Biochemist: The target is a BolA-like protein: MSVARGVYSARIREKLTQALNPSRLVLIDESHKHAGHREDSGLGETHFRLEIVSSSFEGERLVARHRKVYDILKEELEERVHALSLSTRTPEEAPEEAPEEAPKEAPQKGTE

The starting nanobody is: QVQLVETGGGLVQPGGSLRLSCTASGFISELSAMNWVRQAPGKGLEWLSRIIVINDVTKYADSVKGRFTISRDNAKNTLYLQMNSLQPDDTAVYFCARSPSDSGPDVGLMDSWGQGTQVTVSS

Modelled complex:
């Protein structure tokens, strides 16, 4: 059904889970916000928002955390993904964050 | 604050090659992407390529993939675009631009721009 549309999403989840063992992983395809770009072929998976909570970030400054994520996802960033919006925290920095399935923002458009 | 200056534009014959440089004065955060964007006569801005500063991962628009190569020299604070197999429709003003690494090819989110360098491909 959506497997072809979710191929890069599945790869990203698997690679980040294996590398970072996150306690929270939120991956949102935001490609629809950039649909005017003709390079995306209309199949999505070009812009992702990532929220990652992992103890593997302990003792690391923001740049080091981001480098780690960019290195893990190097192939995806070369092949398909234009941009990643990253939030990288330790469990101590985000102990009260809501689960990723909670609807933080209501859908603003019912049709798209 | 960063200032960006492009050089290396000029007139070149179809099939020729040209290398553009973009020298930055000032600090470029490792959380940046550096981009090449062009504007052909009478057209809008077309994003071409970006290199992510933190790990040098590159990406290209389909229109230039295989012909253009983006690279950086960190020691010289300089971004390059090697352009091969140039054709008349590559004629444009070429800009380098800095964006946050989370912006992608959205030219409206690029926060520092050079003045541009003209590339003309004509026999």
């Amino acid at each position: 059904m959506s497997v072809a549309r979710g191929v890069y999403s599945a790869r990203i989840r698997e690679k980040l889970t294996q590398a970072l063992n996150p306690s929270r992983l939120v991956l949102i395809d935001e490609s629809h916000k950039h649909a005017g770009h003709r390079e995306d072929s209309g199949l999505g998976e070009t812009h992702f928002r990532l929220e990652i909570v992992s103890s593997s970030f302990e003792g690391e400054r923001l740049v080091a955390r981001h480098r780690k994520v960019y290195d893990i996802l190097k192939e995806e960033l070369e092949e398909r993904v234009h941009a990643l919006s990253l939030s990288t925290r330790t469990p101590e920095e985000a102990p009260e964050e809501a689960p990723e399935e909670a609807p933080k923002e209501a859908p603003q458009k019912g049709t798209e | 604050q960063v200032q960006l200056v492009e050089t290396g534009g000029g007139l070149v014959q179809p099939g020729g090659s040209l290398r553009l440089s973009c020298t930055a004065s000032g600090f470029i955060s490792e959380l940046s992407a550096m981009n090449w964007v062009r504007q052909a006569p009478g057209k809008g801005l077309e994003w071409l390529s970006r290199i992510i500063v933190i790990n040098d991962v590159t990406k290209y628009a389909d229109s230039v993939k295989g012909r253009f190569t983006i690279s950086r020299d960190n020691a010289k604070n300089t971004l390059y675009l090697q352009m091969n197999s140039l054709q008349p429709d590559d004629t444009a003003v070429y800009f380098c631009a800095r964006s946050p690494s989370d912006s992608g090819p959205d030219v409206g989110l690029m926060d520092s721009w050079g003045q541009g360098t003209q590339v003309t491909v004509s026999s």

Structural biologist: Every structure and outcome here is a computer prediction, with no laboratory measurement behind it.

Biochemist: What happens if we swap the binder's serine 103 to aspartate, in CDR3?

Structural biologist: Predicted affinity decreases sharply. Ser103 only grazes target His47 and Ala83, yet the mutant has no reliable binding position. Such faint contacts don't explain the loss.

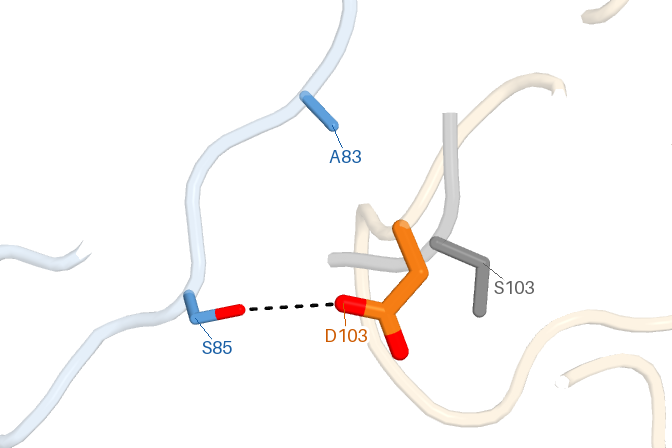
Serine 103 to aspartate, with the old side chain gray, the new one orange, and target Ala83 and Ser85 blue. Throughout, dashed lines are the polar contacts of just the one model drawn; the text counts only contacts that most of the models share.

Biochemist: And asparagine 55 to glutamine in CDR2, with aspartate 106 to glycine in CDR3?

Structural biologist: That is a far poorer predicted binder. Asn55 rests against target Tyr70 and hydrogen-bonds to its backbone and to Asp71, while binder Asp106 brushes target His34 and His37. The mutant can't be placed with confidence. A longer amide or a looser loop could be responsible.

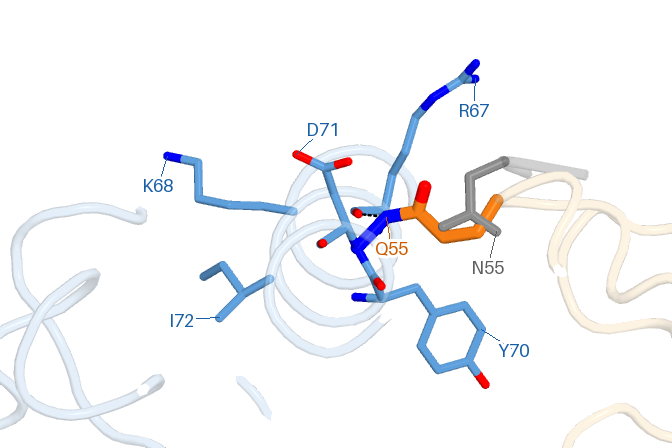
Asparagine 55 to glutamine, beside target Arg67, Tyr70 and Asp71.

Biochemist: What about serine 103 to asparagine?

Structural biologist: It badly underperforms in silico. Serine's light contact with target His47 and Ala83 again gives way to an uncertain complex. Asparagine is neutral, so charge alone can't account for both results here.

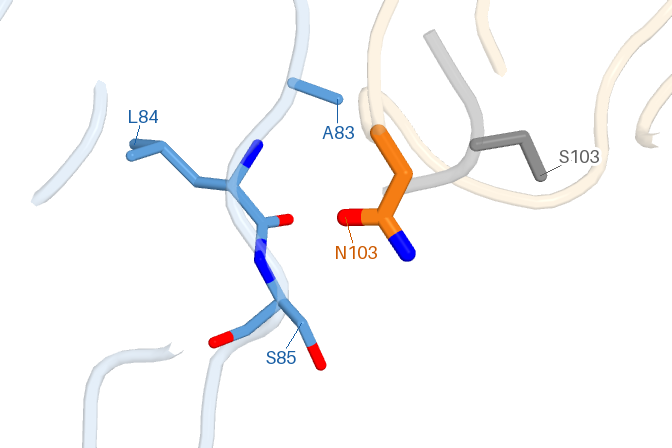
Serine 103 to asparagine, overlaid on the earlier pose near target Ala83, Leu84 and Ser85.

Biochemist: Leucine 31 to aspartate in CDR1, plus asparagine 55 to isoleucine?

Structural biologist: The pair is predicted to weaken binding greatly, and no dependable pose emerges. Leu31 lies against target Val63 and His66, where burying a charge is probably costly. Isoleucine also lacks the amide that lets Asn55 hydrogen-bond to the target. Either swap could matter.

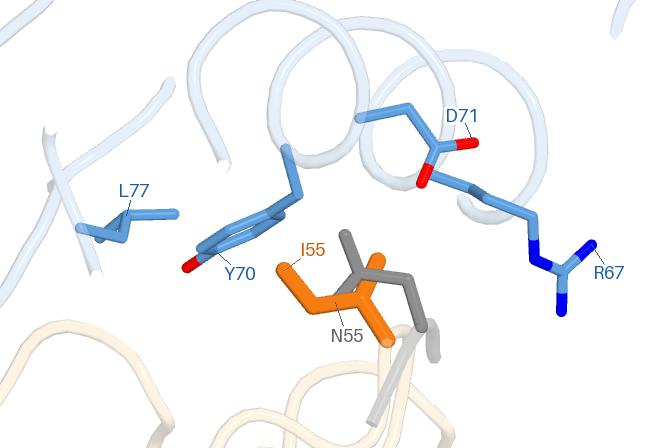
Asparagine 55 to isoleucine, among target Arg67, Tyr70, Asp71 and Leu77.

Biochemist: How about serine 101 to isoleucine and leucine 109 to glycine, both in CDR3?

Structural biologist: The modelled interface improves, so this mutant becomes the template, the design we build on and compare against. Ser101 hydrogen-bonds to target Tyr70, whereas Ile101 packs against it, and an aromatic ring plausibly suits a hydrophobic neighbour. Position 109 has no lasting target contact before or after, but might affect the loop's shape, so the credit can't be divided.

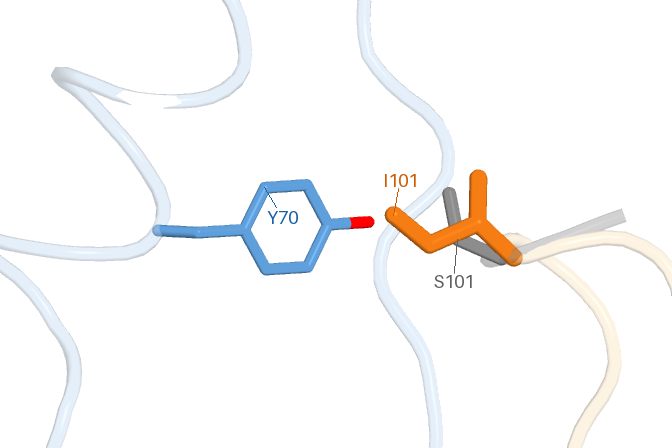
Serine 101 to isoleucine, next to target Tyr70.

Biochemist: What comes of valine 57 to glutamine in CDR2, with serine 103 to methionine?

Structural biologist: A steep decrease in predicted affinity. In the template, Val57 nestles against target Lys74, Leu77 and Glu78, and binder Ser103 skims target His82 and Ala83. The mutant's placement is unresolved. Polar glutamine may fit poorly against the leucine and the carbon chains around it, though methionine could contribute too.

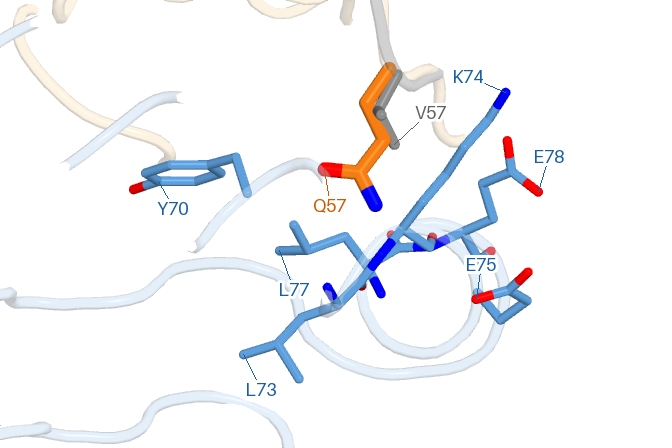
Valine 57 to glutamine, superimposed on the earlier pose with target Lys74, Leu77 and Glu78.

Biochemist: And leucine 31 to aspartate, with aspartate 102 to tyrosine in CDR3?

Structural biologist: The modelled interface deteriorates severely. Tyr102 leans on target Ser85, which aspartate only brushes, but Asp31 gives up leucine's contact with target His66. Binder Ile54 loses His66 too, and binder Ile52 and Asn55 stop packing against target Tyr70. I suspect the loosened hold on that helix outweighs the new contact.

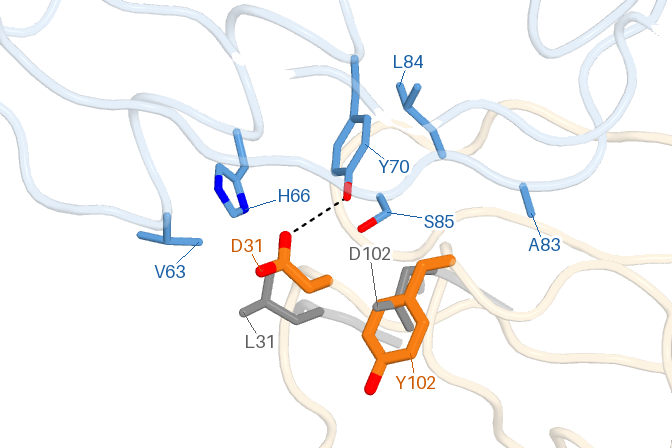
Aspartate 102 to tyrosine and leucine 31 to aspartate, with target Val63, His66, Tyr70 and Ser85.

Biochemist: Glutamate 30 to glycine, in CDR1?

Structural biologist: This is a much poorer predicted binder. Glu30 sits against target Val63 and forms a salt bridge with target Arg67. Glycine has no side chain to do either, and no convincing complex remains. That suggests the acid is an anchor, although added backbone flexibility may also hurt.

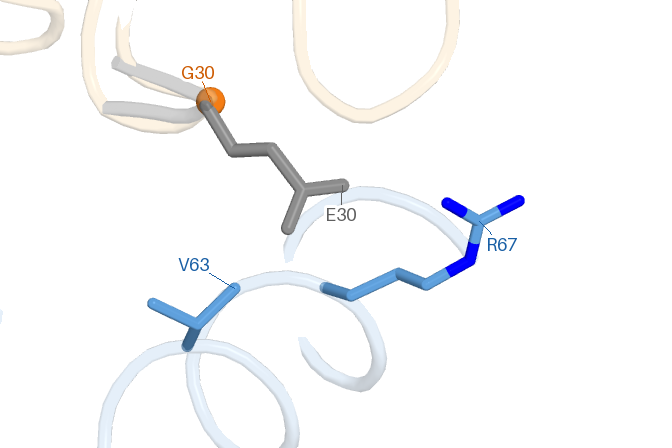
Glutamate 30 to glycine, near target Val63 and Arg67.

Biochemist: In CDR3, what do glycine 104 to leucine and proline 105 to glycine do?

Structural biologist: Together they are predicted to weaken binding substantially. Gly104 lightly touches target His47, His82 and Ala83, while Leu104 reaches target His34. Pro105 presses against target His37 and His82, but Gly105 merely grazes His37. Lost packing or an altered loop conformation could explain it.

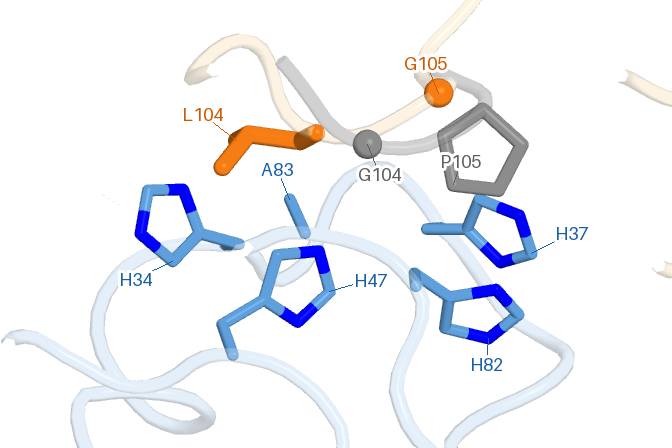
Glycine 104 to leucine and proline 105 to glycine, with target His34, His37 and His82.

Biochemist: Threonine 58 to arginine, in CDR2?

Structural biologist: Predicted affinity is essentially unchanged, and the template stays. Thr58 just reaches target Leu77 and Glu78, while arginine finds no steady partner. Binder Arg50 loses hydrogen bonds to the backbone of target Leu77 and Val81, and binder Ile52 loses its Leu77 contact. Binder Lys59 gains a bond to Leu77's backbone, perhaps compensating.

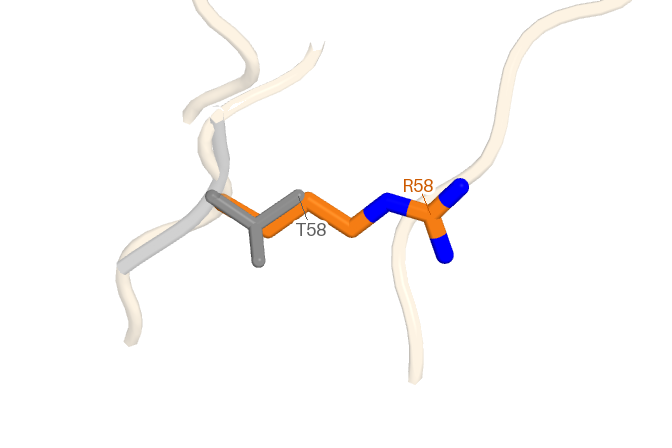
Threonine 58 to arginine, with no target residue close enough to draw.

Biochemist: What about proline 105 to leucine?

Structural biologist: It outperforms the template in silico and replaces it. Proline contacts target His37 and His82, whereas leucine keeps only His82. Binder Arg50 also loses its bonds to target Leu77 and Val81, and binder Lys59 comes off target Arg80. Those contacts don't explain the gain, though leucine may fit His82 better or relax the loop.

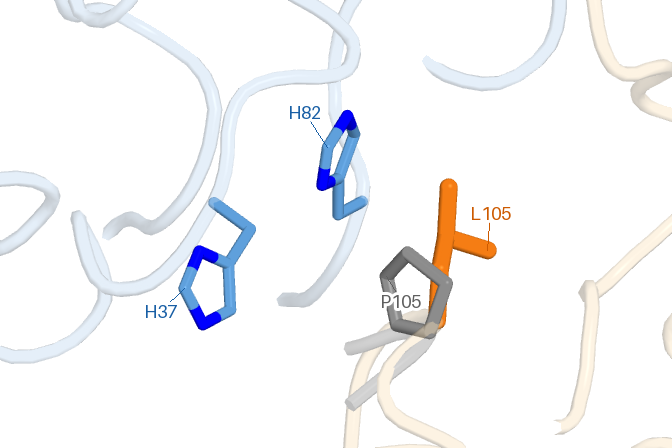
Proline 105 to leucine, beside target His37 and His82.

Biochemist: Suppose we combine arginine 50 to lysine and isoleucine 54 to aspartate in CDR2 with aspartate 102 to glutamine and leucine 105 to isoleucine?

Structural biologist: Predicted affinity plunges, leaving no trustworthy pose. In the template, Arg50 bonds to the backbone of target His82, and binder Leu105 rests on that histidine. Binder Asp102 skims target Ala83 and Leu84, and binder Ile54 covers target His66, Arg67 and Tyr70. A charge in that packed site looks unfavourable, but no swap is isolated.

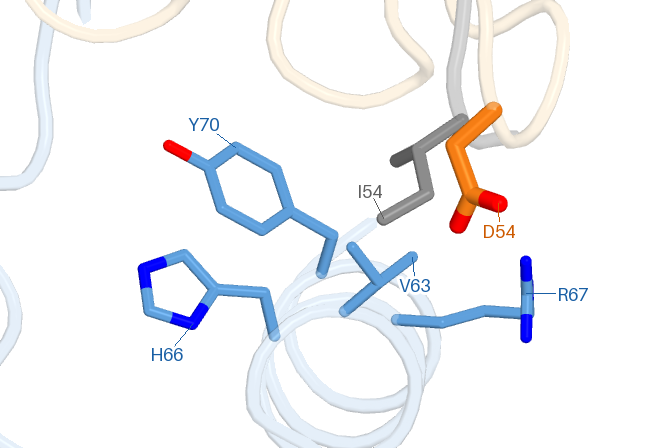
Isoleucine 54 to aspartate, laid over the earlier pose with target His66, Arg67 and Tyr70.

Biochemist: And proline 100 to serine in CDR3, with leucine 105 to proline?

Structural biologist: That mutant underperforms by a wide margin in silico. Neither residue at 100 holds a target contact, and Pro105 still meets target His82. Binder Arg50 even regains its bond to target Val81, and binder Lys59 gains packing on target Arg80 and Val81. The contacts offer no explanation, but a favourable swap is undone, and Pro100 may brace the loop.

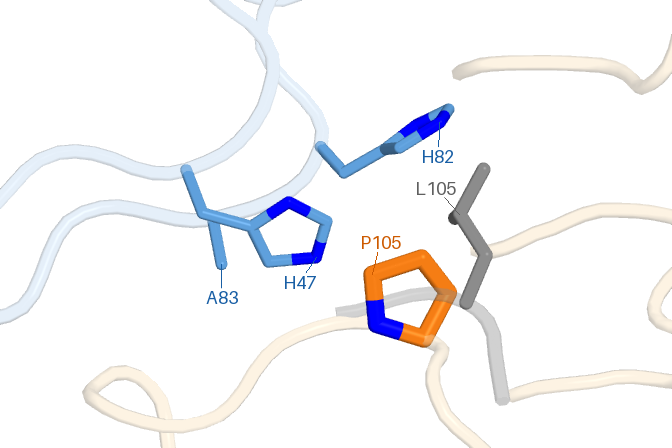
Leucine 105 to proline, near target His47, His82 and Ala83.

Biochemist: What of glutamate 30 to aspartate, leucine 31 to phenylalanine, isoleucine 52 to leucine and serine 103 to histidine, spanning all three CDRs?

Structural biologist: This is a better predicted binder, and the new template. Asp30 preserves the contact with target Val63 and the Arg67 salt bridge. Phe31 keeps target Val63 and His66 and adds Leu62. Leu52 retains target Tyr70 but loses Leu77, and His103 only brushes the target. Binder Arg50 recovers its bonds to target Leu77 and Val81, while binder Lys59 settles against target His82. The larger ring at 31 may cover the hydrophobic patch better, but the gain belongs to the set.

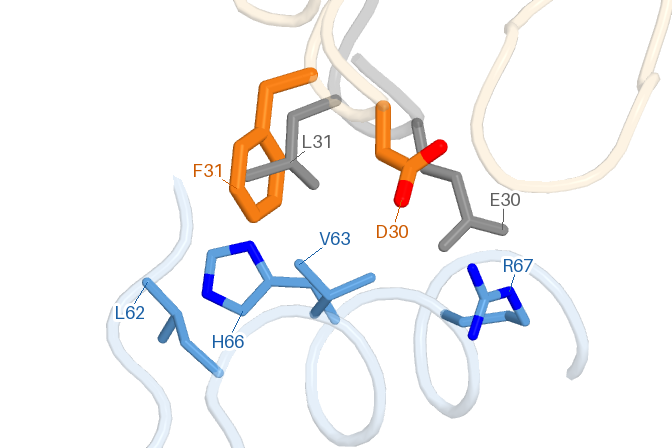
Leucine 31 to phenylalanine and glutamate 30 to aspartate, with target Leu62, Val63, His66 and Arg67.

Biochemist: Asparagine 55 to glutamine, with leucine 105 to isoleucine?

Structural biologist: The modelled interface deteriorates markedly. Gln55 still bonds to target Asp71 and packs around Tyr70, but loses the bond to Tyr70's backbone. Ile105 keeps target His82. Binder Lys59 loses its bond to the backbone of target Glu79, and binder Asp62 approaches the like-charged target Glu39. Both glutamine 55 mutants fare poorly, hinting that length matters, though each carries another swap.

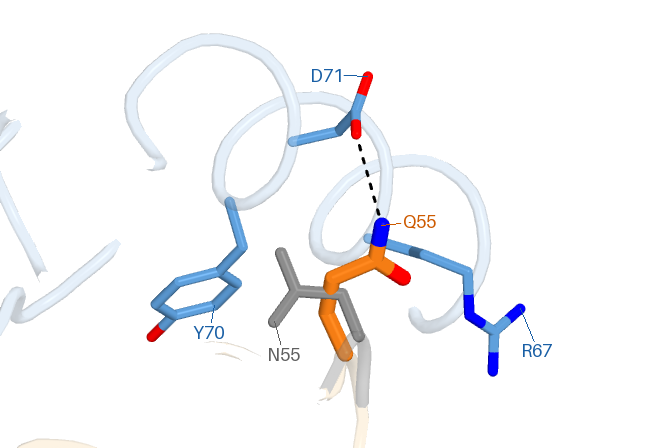
Asparagine 55 to glutamine, against target Arg67, Tyr70 and Asp71.

Biochemist: And isoleucine 54 to aspartate with lysine 59 to serine, both in CDR2?

Structural biologist: They are predicted to weaken binding considerably. Asp54 forms a salt bridge with target Arg67 but abandons His66 and Tyr70. Ser59 bonds to the backbone of target Leu77, replacing lysine's contacts with Glu79 and His82. The binder shifts: its Asp30 loses target Val63 and Arg67, and its Phe31 trades target Leu62 for Arg67. Framework Glu46 pairs with target Arg38, but the binder's own Arg38 comes near that positive charge too. The new salt bridges apparently can't repay the losses.

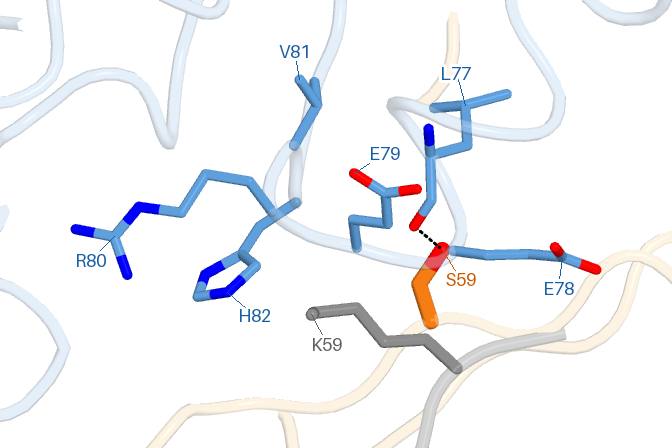
Lysine 59 to serine, alongside target Leu77 through His82.

Biochemist: Which design comes out best overall?

Structural biologist: The template carrying Asp30, Phe31, Leu52, Ile101, His103, Leu105 and Gly109. It is a far better predicted binder than the start, with a confidently modelled interface: QVQLVETGGGLVQPGGSLRLSCTASGFISDFSAMNWVRQAPGKGLEWLSRILVINDVTKYADSVKGRFTISRDNAKNTLYLQMNSLQPDDTAVYFCARSPIDHGLDVGGMDSWGQGTQVTVSS

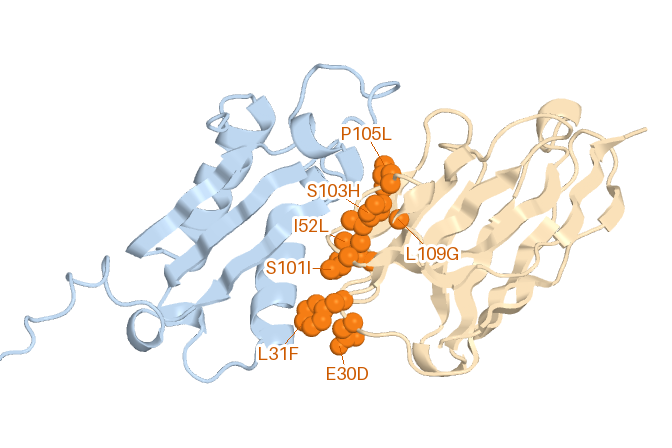
The final complex, with the target pale blue, the binder pale orange and side chains that differ from the start as orange spheres.

Biochemist: So what does this target want from a binder?

Structural biologist: The predictions favor hydrophobic cover along its helical face: binder Phe31 on target Leu62, Val63 and His66; binder Leu52, Ile54 and Ile101 around target Tyr70; and binder Val57 by target Leu77. They also favor well-placed polar partners: an acid at 30 for target Arg67, asparagine at 55 for target Tyr70 and Asp71, and binder Arg50 and Lys59 for the target backbone between Leu77 and His82. At 105, leucine is preferred to proline against target His82.

They argue against glycine at binder position 30 and aspartate or asparagine at 103. Less firmly, since the swaps come in combinations, they discourage aspartate at 31 or 54 and replacing Asn55, Val57 or Pro100.